Engineer: The target is the small subunit of exodeoxyribonuclease 7, from the Bacteroidota/Chlorobiota group.

Target sequence: MSKKEQKNSFESSLKRLEKIVETLEQGEVSLEDSLSLFEEGIHLSKECLETLNKAELKIKQLTKNLNGKFQLTDFEEQ

Starting nanobody, numbered sequentially: QVQLVESGGGLVQAGGSLRLSCTASGRTDDIVFMAWFRQAPGKERDRVSAIGASGGATWYHDSVKGRFTISRDNAKNTVYLQMNSLKPEDTAVYYCAATRSYRFSSASDYDYWGQGTQVTVSS

Predicted complex (target, then binder):
């Protein structure tokens, strides 16, 4: 999977989430459809969080590779 | 341009089960909801069930709750309708539909339609 595809998927999910919120705020959707739309929004939010977690892990890996010469194990203690 | 192809319809006795499939092809990336509608002779198309493109949201008409389950396989761009405990009143042509709209309750909200598959439930 290319980085472009991952970024585009995240941005696409954010745009969909923004549209869901906008639609719910206008109040023109029935109660049943509002619940379904809200559930779709929750699922999209989970996808966005997973993408951010993956990006965070990649940043930590890149930082670790850059700092591999300096033995930064104390900084990363669990 | 989105093409929807249904399968799985047929004749079944009351109390039986069928599984409908709908495969989407073409430019499917902007689809927000997919749904199953049904139309009995002399009646309007009614929304039976709907599912969000992410697969997190589902909706069911009260007449099918507990008996029908909608699901999707994103890898295959396929939506399924598992129909259990079928009744003669479930007899209809079932249509797969897809929309780019965040309004998804009525047939007029849907941009793309399959050709339909006949489901007949005999007593």
């Amino acid at each position: 999977m290319s980085k472009k595809e991952q970024k585009n998927s995240f941005e696409s999910s954010l745009k969909r989430l923004e549209k869901i919120v906008e639609t719910l705020e206008q109040g023109e959707v029935s109660l049943e459809d509002s619940l379904s739309l809200f559930e779709e929004g929750i699922h999209l939010s989970k996808e966005c969080l997973e993408t951010l977690n993956k990006a965070e892990l990649k940043i930590k890996q890149l930082t670790k590779n850059l700092n591999g010469k300096f033995q930064l194990t104390d900084f990363e203690e669990q | 341009q989105v093409q929807l192809v249904e399968s799985g319809g047929g004749l079944v006795q009351a109390g039986g089960s069928l599984r409908l499939s709908c495969t989407a092809s073409g430019r499917t990336d902007d689809i927000v909801f997919m749904a199953w509608f049904r139309q009995a002779p002399g009646k309007e198309r009614d929304r039976v069930s709907a599912i969000g493109a992410s697969g997190g949201a589902t909706w069911y008409h009260d007449s099918v709750k507990g008996r029908f389950t909608i699901s999707r396989d994103n890898a295959k761009n396929t939506v399924y309708l598992q129909m259990n405990s079928l009744k003669p009143e479930d007899t209809a042509v079932y249509y797969c539909a897809a929309t780019r709209s965040y309004r998804f309750s009525s047939a007029s909200d849907y941009d793309y339609w399959g050709q339909g598959t006949q489901v007949t439930v005999s007593s």

What is the site like?

Analyst: It spans two helical stretches and their connecting loop, roughly target Arg16 to Leu44, mixing charged and hydrophobic side chains. All structures and outcomes here are model predictions, so experiments could disagree.

Engineer: Is D30E/A57N predicted to enhance affinity, weaken it or leave it unchanged?

Analyst: Weaken it. These substitutions lengthen an acid in CDR1 and add an amide in CDR2. Neither this design nor the start has a reliable pose, so contacts cannot explain the result.

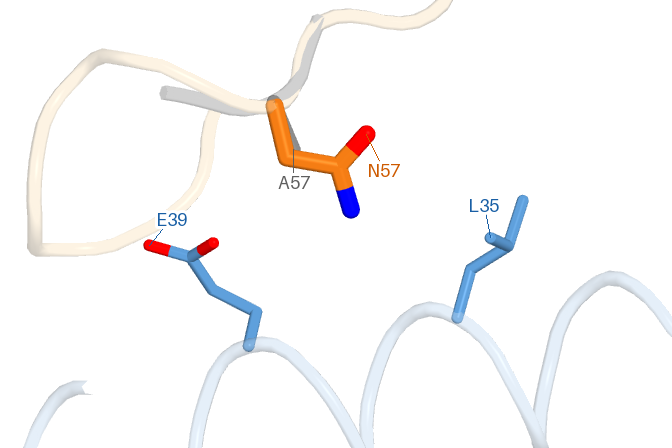
A57N near target Leu35 and Glu39, with the old binder overlaid on the new pose, the old side chain gray, the new orange and target residues blue. Only one of the repeated predictions is pictured each time, with dashes for its possible hydrogen bonds; only those that persist from model to model count as bonds in the text.

Engineer: Does I31Y/G52H reduce the predicted hold?

Analyst: Yes. Both CDR1 and CDR2 gain an aromatic ring, but the placement remains uncertain. The start stays as the parent sequence.

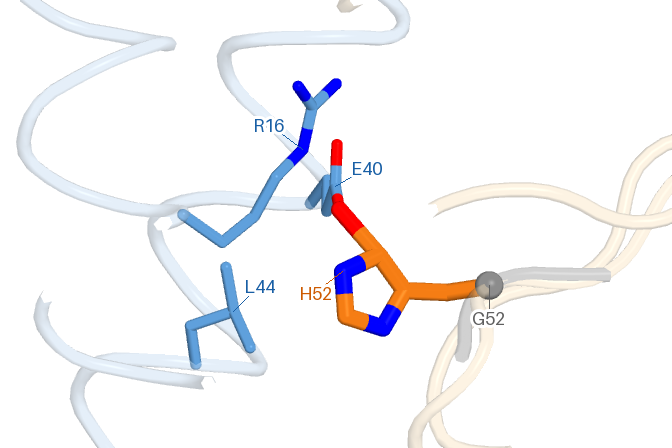
G52H with target Arg16, Glu40 and Leu44, the old binder overlaid on the new pose.

Engineer: Is I31L/G52E beneficial, detrimental or neutral?

Analyst: Detrimental, in the prediction. Leucine only reshapes a hydrophobic side chain, while glutamate adds bulk and charge. Again there is no dependable pose to interpret.

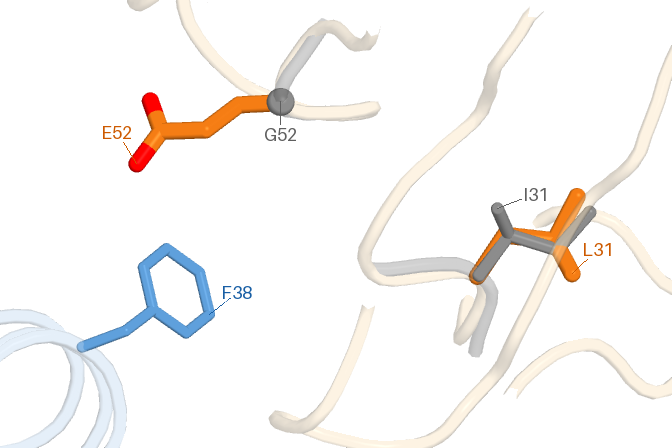
I31L/G52E with target Phe38, the old binder overlaid on the new pose.

Engineer: Does G52N/S54H bind more firmly than the parent sequence?

Analyst: No, less firmly, the model predicts. With two larger polar residues in CDR2, the nanobody still finds no convincing position.

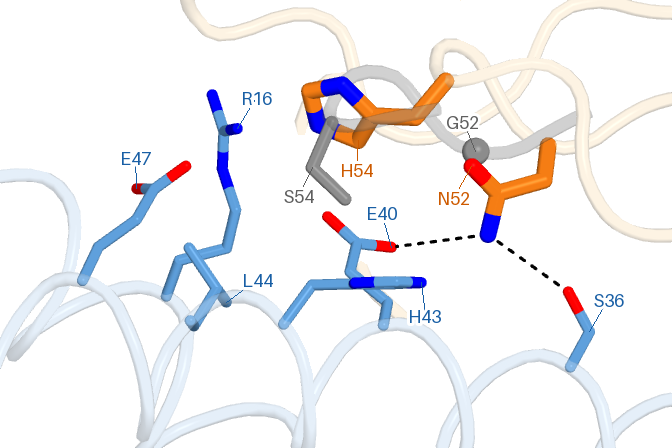
G52N/S54H with target residues including Glu40, His43 and Leu44.

Engineer: How would you classify the effect of S54T/G56A on affinity?

Analyst: Enhancing, as modelled, and a credible pose appears. In CDR2, Thr54 hydrogen-bonds to target Glu40 through both backbone and side chain, and packs against Glu40, His43 and Leu44. Ala56 adds a backbone bond to Glu40 and rests on His43. Each substitution adds a methyl group, plausibly improving the fit, though their contributions cannot be separated. This becomes the parent sequence.

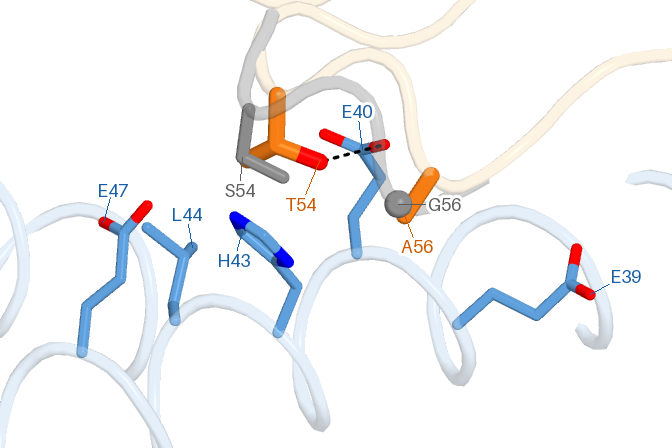
S54T/G56A with target residues including Glu40, His43 and Leu44.

Engineer: Does D29T/F104Y loosen the hold?

Analyst: Yes, the predicted hold drops sharply, and the pose becomes unreliable. In the parent sequence, Asp29 in CDR1 bonds through its backbone to target Arg16, and Phe104 in CDR3 lies against target Asp33, Ser36 and Leu37. Losing the acid near arginine could hurt, as could crowding from tyrosine's hydroxyl.

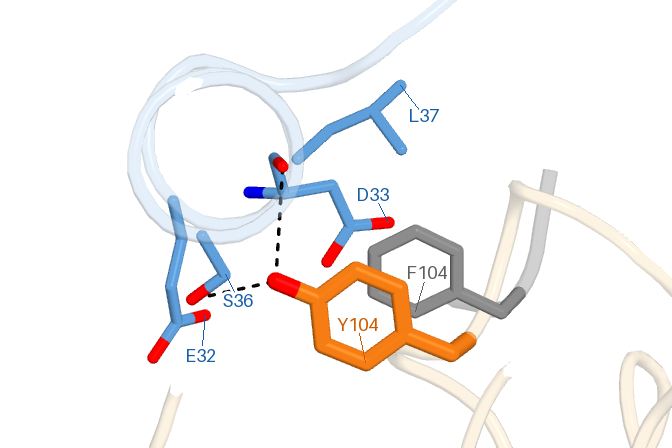
F104Y with target Glu32, Asp33, Ser36 and Leu37.

Engineer: Which label fits A57G/S105A: beneficial, detrimental or neutral?

Analyst: Strongly beneficial, by prediction. Gly57 gives up alanine's packing on target Ser36, Glu39 and Glu40 but keeps the backbone bond to Glu40. In CDR3, Ala105 only grazes target Asp33, where serine made a backbone bond. Meanwhile, binder Thr58 gains a backbone bond to Ser36. Perhaps glycine lets CDR2 settle closer, though either substitution could be responsible. Both are carried forward.

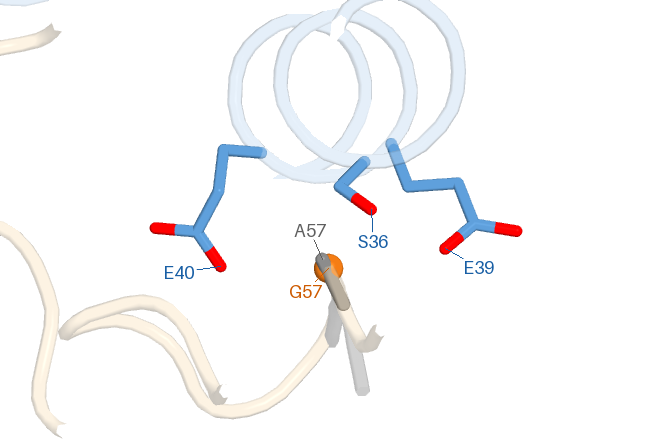
A57G with target Ser36, Glu39 and Glu40.

Engineer: Is the target held more firmly with D30N/G52I?

Analyst: No, predicted binding is far weaker, with no trustworthy pose. Binder Asp30 only brushes target Arg16 in the parent sequence, as Gly52 does target Glu40. Isoleucine may not fit where glycine sits, and asparagine removes a charge near the arginine.

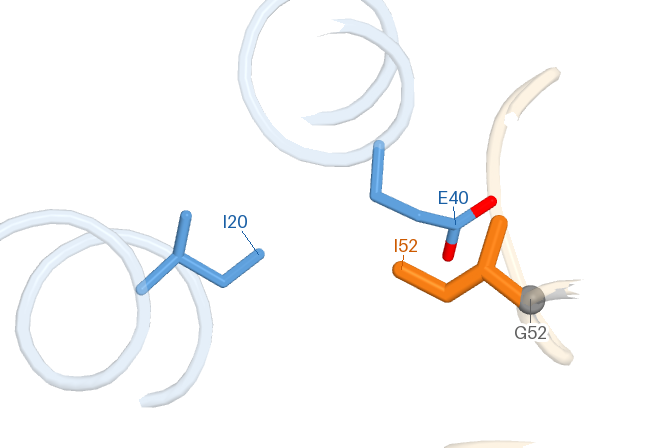
G52I with target Ile20 and Glu40, overlaid on the parent sequence's pose.

Engineer: Is V32A/R100E enhancing, detrimental or neutral?

Analyst: Enhancing for predicted affinity. Position 32 in CDR1 skims target Arg16 and Glu40 before and after, and position 100 in CDR3 has no lasting target contact either way. However, binder Tyr102 gains a hydrogen bond to Arg16. The effect seems indirect, perhaps through loop shape or reduced positive charge. This is now the parent sequence.

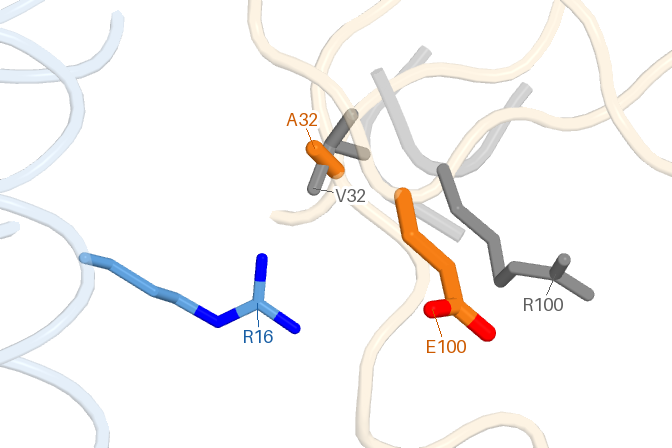
V32A/R100E with target Arg16.

Engineer: Does G57E/F104Q weaken the grip?

Analyst: Yes, the computed loss is large, and the pose is no longer dependable. Glutamate puts an acid where Gly57 bonds to target Glu40, inviting repulsion. Glutamine removes the ring that covers target Leu37. Either could account for it.

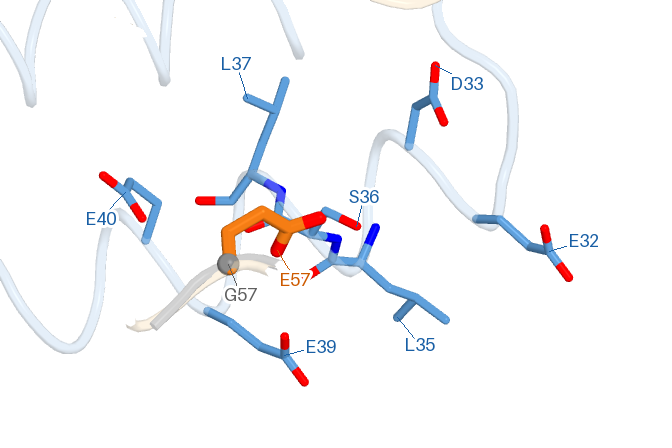
G57E with target residues including Ser36, Glu39 and Glu40, overlaid on the parent sequence's pose.

Engineer: What label does D29Q/Y102W get?

Analyst: Strongly detrimental, as modelled. Trp102 still packs on target Lys19, Ile20, Thr23 and Leu37, and also against Arg16, but tyrosine's hydrogen bond to Arg16 is gone. Gln29 loses the backbone bond to that same arginine. Packing apparently cannot replace those polar contacts.

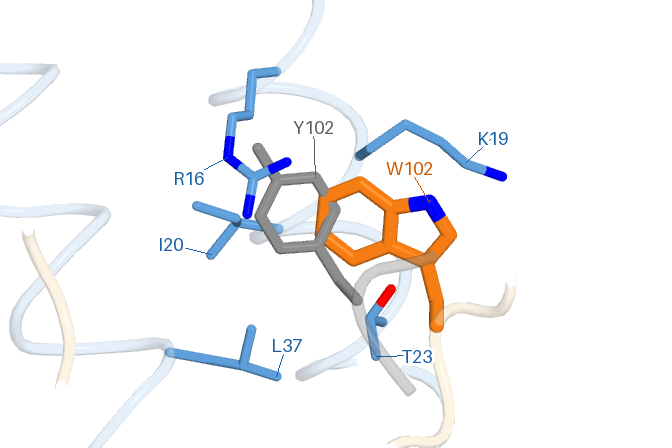
Y102W with target Arg16, Lys19, Ile20, Thr23 and Leu37.

Engineer: Does G52P/Y102D hold on more firmly than the parent sequence?

Analyst: No, far less firmly in the prediction, and without a reliable pose. Aspartate cannot cover target Ile20 and Leu37 as Tyr102 does, and proline restricts the CDR2 backbone beside target Glu40. Both are plausible causes.

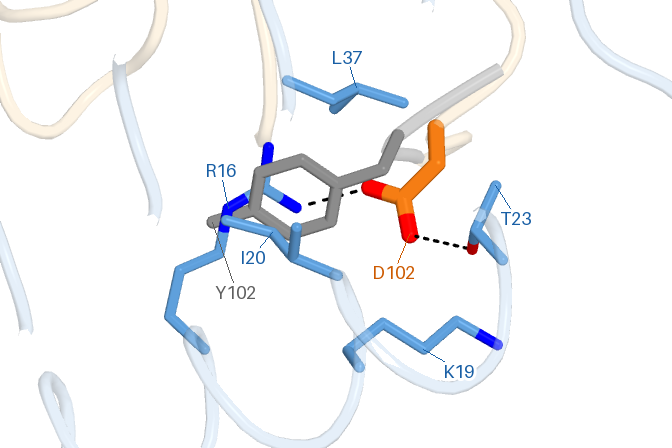
Y102D with target Arg16, Lys19, Ile20, Thr23 and Leu37.

Engineer: How do you classify I31V/F104K?

Analyst: Very detrimental to predicted affinity. Val31 keeps isoleucine's backbone bond to target Arg16. Lys104 forms a salt bridge with target Asp33 and bonds to its backbone, but phenylalanine's packing is lost. Contacts shift elsewhere too: binder Phe33 and Ala56 gain packing, Gly57 switches its bond from target Glu40 to Ser36, and Thr58 loses its bond to Ser36. The new charge pair seems a poor trade for the ring.

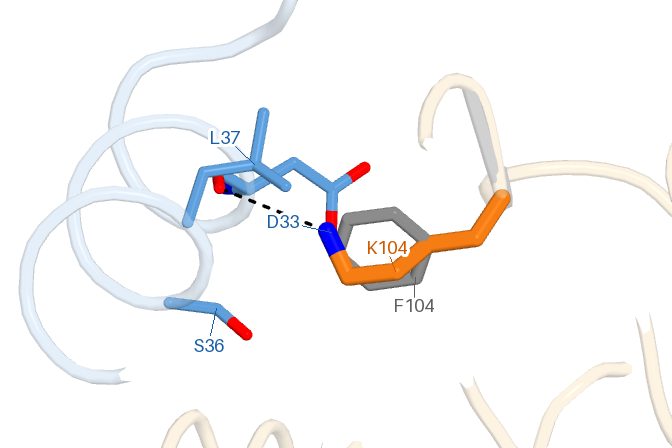
F104K with target Asp33, Ser36 and Leu37.

Engineer: Does D29N/F33L reduce the hold?

Analyst: Yes, greatly, according to the model. Asn29 retains the backbone bond to target Arg16, though without aspartate's charge. In CDR1, Leu33 hardly reaches target Leu37, which Phe33 packs against. Binder Tyr102 also loses its bond to Arg16, and Phe104 its packing on target Ser36, suggesting that Phe33 may support CDR3.

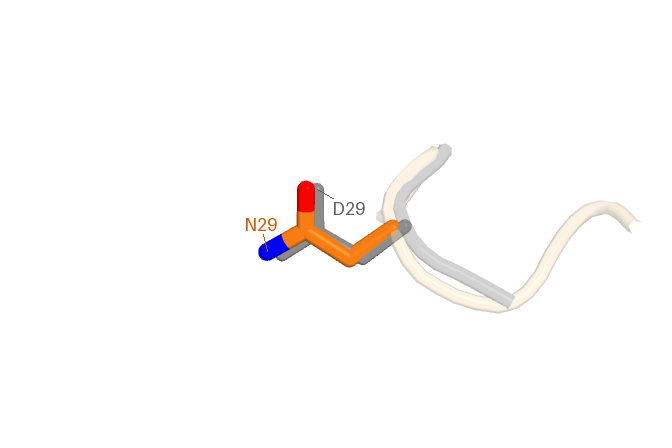
D29N, with no target residue close enough to be drawn.

Engineer: Is G52K/T54F beneficial, detrimental or neutral?

Analyst: Heavily detrimental, in the prediction, leaving the pose uncertain. Phenylalanine lacks the hydroxyl that Thr54 offers target Glu40. Lysine might seem suited to that acid, but every replacement for Gly52 so far accompanies a loss, which suggests limited room.

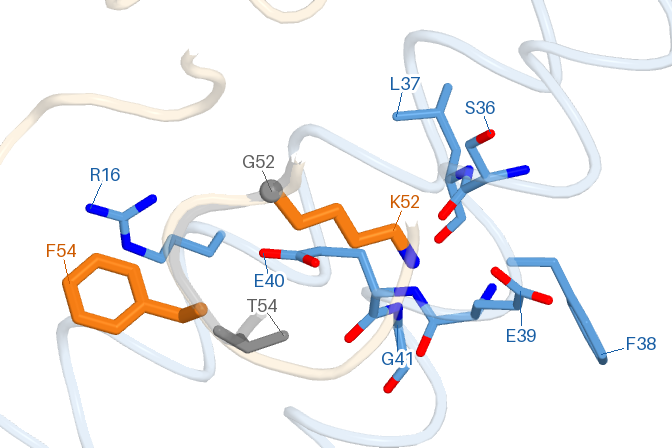
G52K/T54F with target residues including Arg16, Leu37 and Glu40, overlaid on the parent sequence's pose.

Engineer: Does R103K/F104W give firmer binding?

Analyst: No, it is predicted to be much weaker. In CDR3, Lys103 preserves arginine's salt bridge with target Glu28. Trp104 still meets target Asp33 and Ser36 but misses Leu37. That lost hydrophobic contact is the likelier cause, although neither substitution is tested alone.

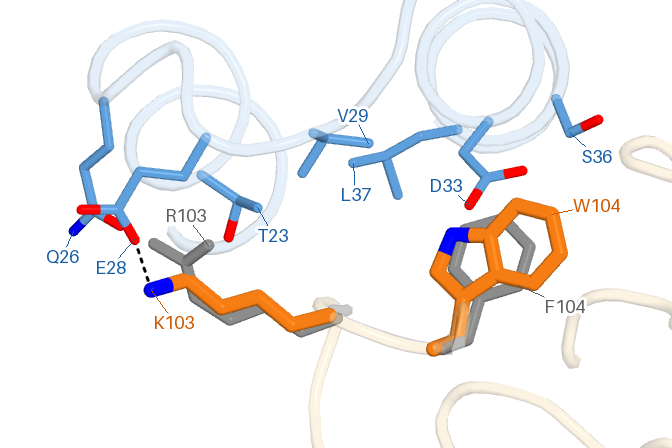
R103K/F104W with target residues including Glu28, Asp33, Ser36 and Leu37.

Engineer: Which design is best overall?

Analyst: The one carrying V32A/S54T/G56A/A57G/R100E/S105A. Its predicted binding is far better than the start's, with moderate confidence in the interface.

Final sequence: QVQLVESGGGLVQAGGSLRLSCTASGRTDDIAFMAWFRQAPGKERDRVSAIGATGAGTWYHDSVKGRFTISRDNAKNTVYLQMNSLKPEDTAVYYCAATESYRFASASDYDYWGQGTQVTVSS

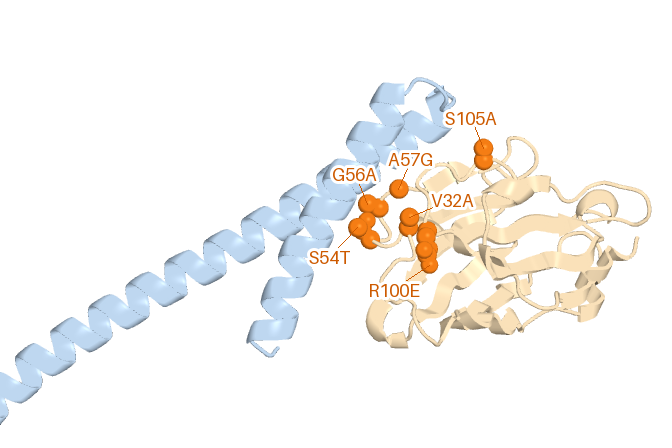
The final complex, with the target pale blue, the binder pale orange and side chains that differ from the start as orange spheres.

Engineer: What does this target want from a binder?

Analyst: The predictions favor a compact CDR2 around target Glu40: glycine at 52 and 57, alanine at 56, and threonine at 54 for both hydrogen bonding and packing. They favor binder Phe33, Tyr102 and Phe104 around target Leu37, with Tyr102 and the backbones of Asp29 and Ile31 bonding to target Arg16. Binder Arg103 pairs with target Glu28, while framework Arg47 and Lys65 pair with target Asp33 and Glu32.

They disfavor bulk at 52, 54 or 57, removing the acid at 29, and replacing those three aromatics, even with other rings. Since every design changes two positions, each single-residue preference remains an inference.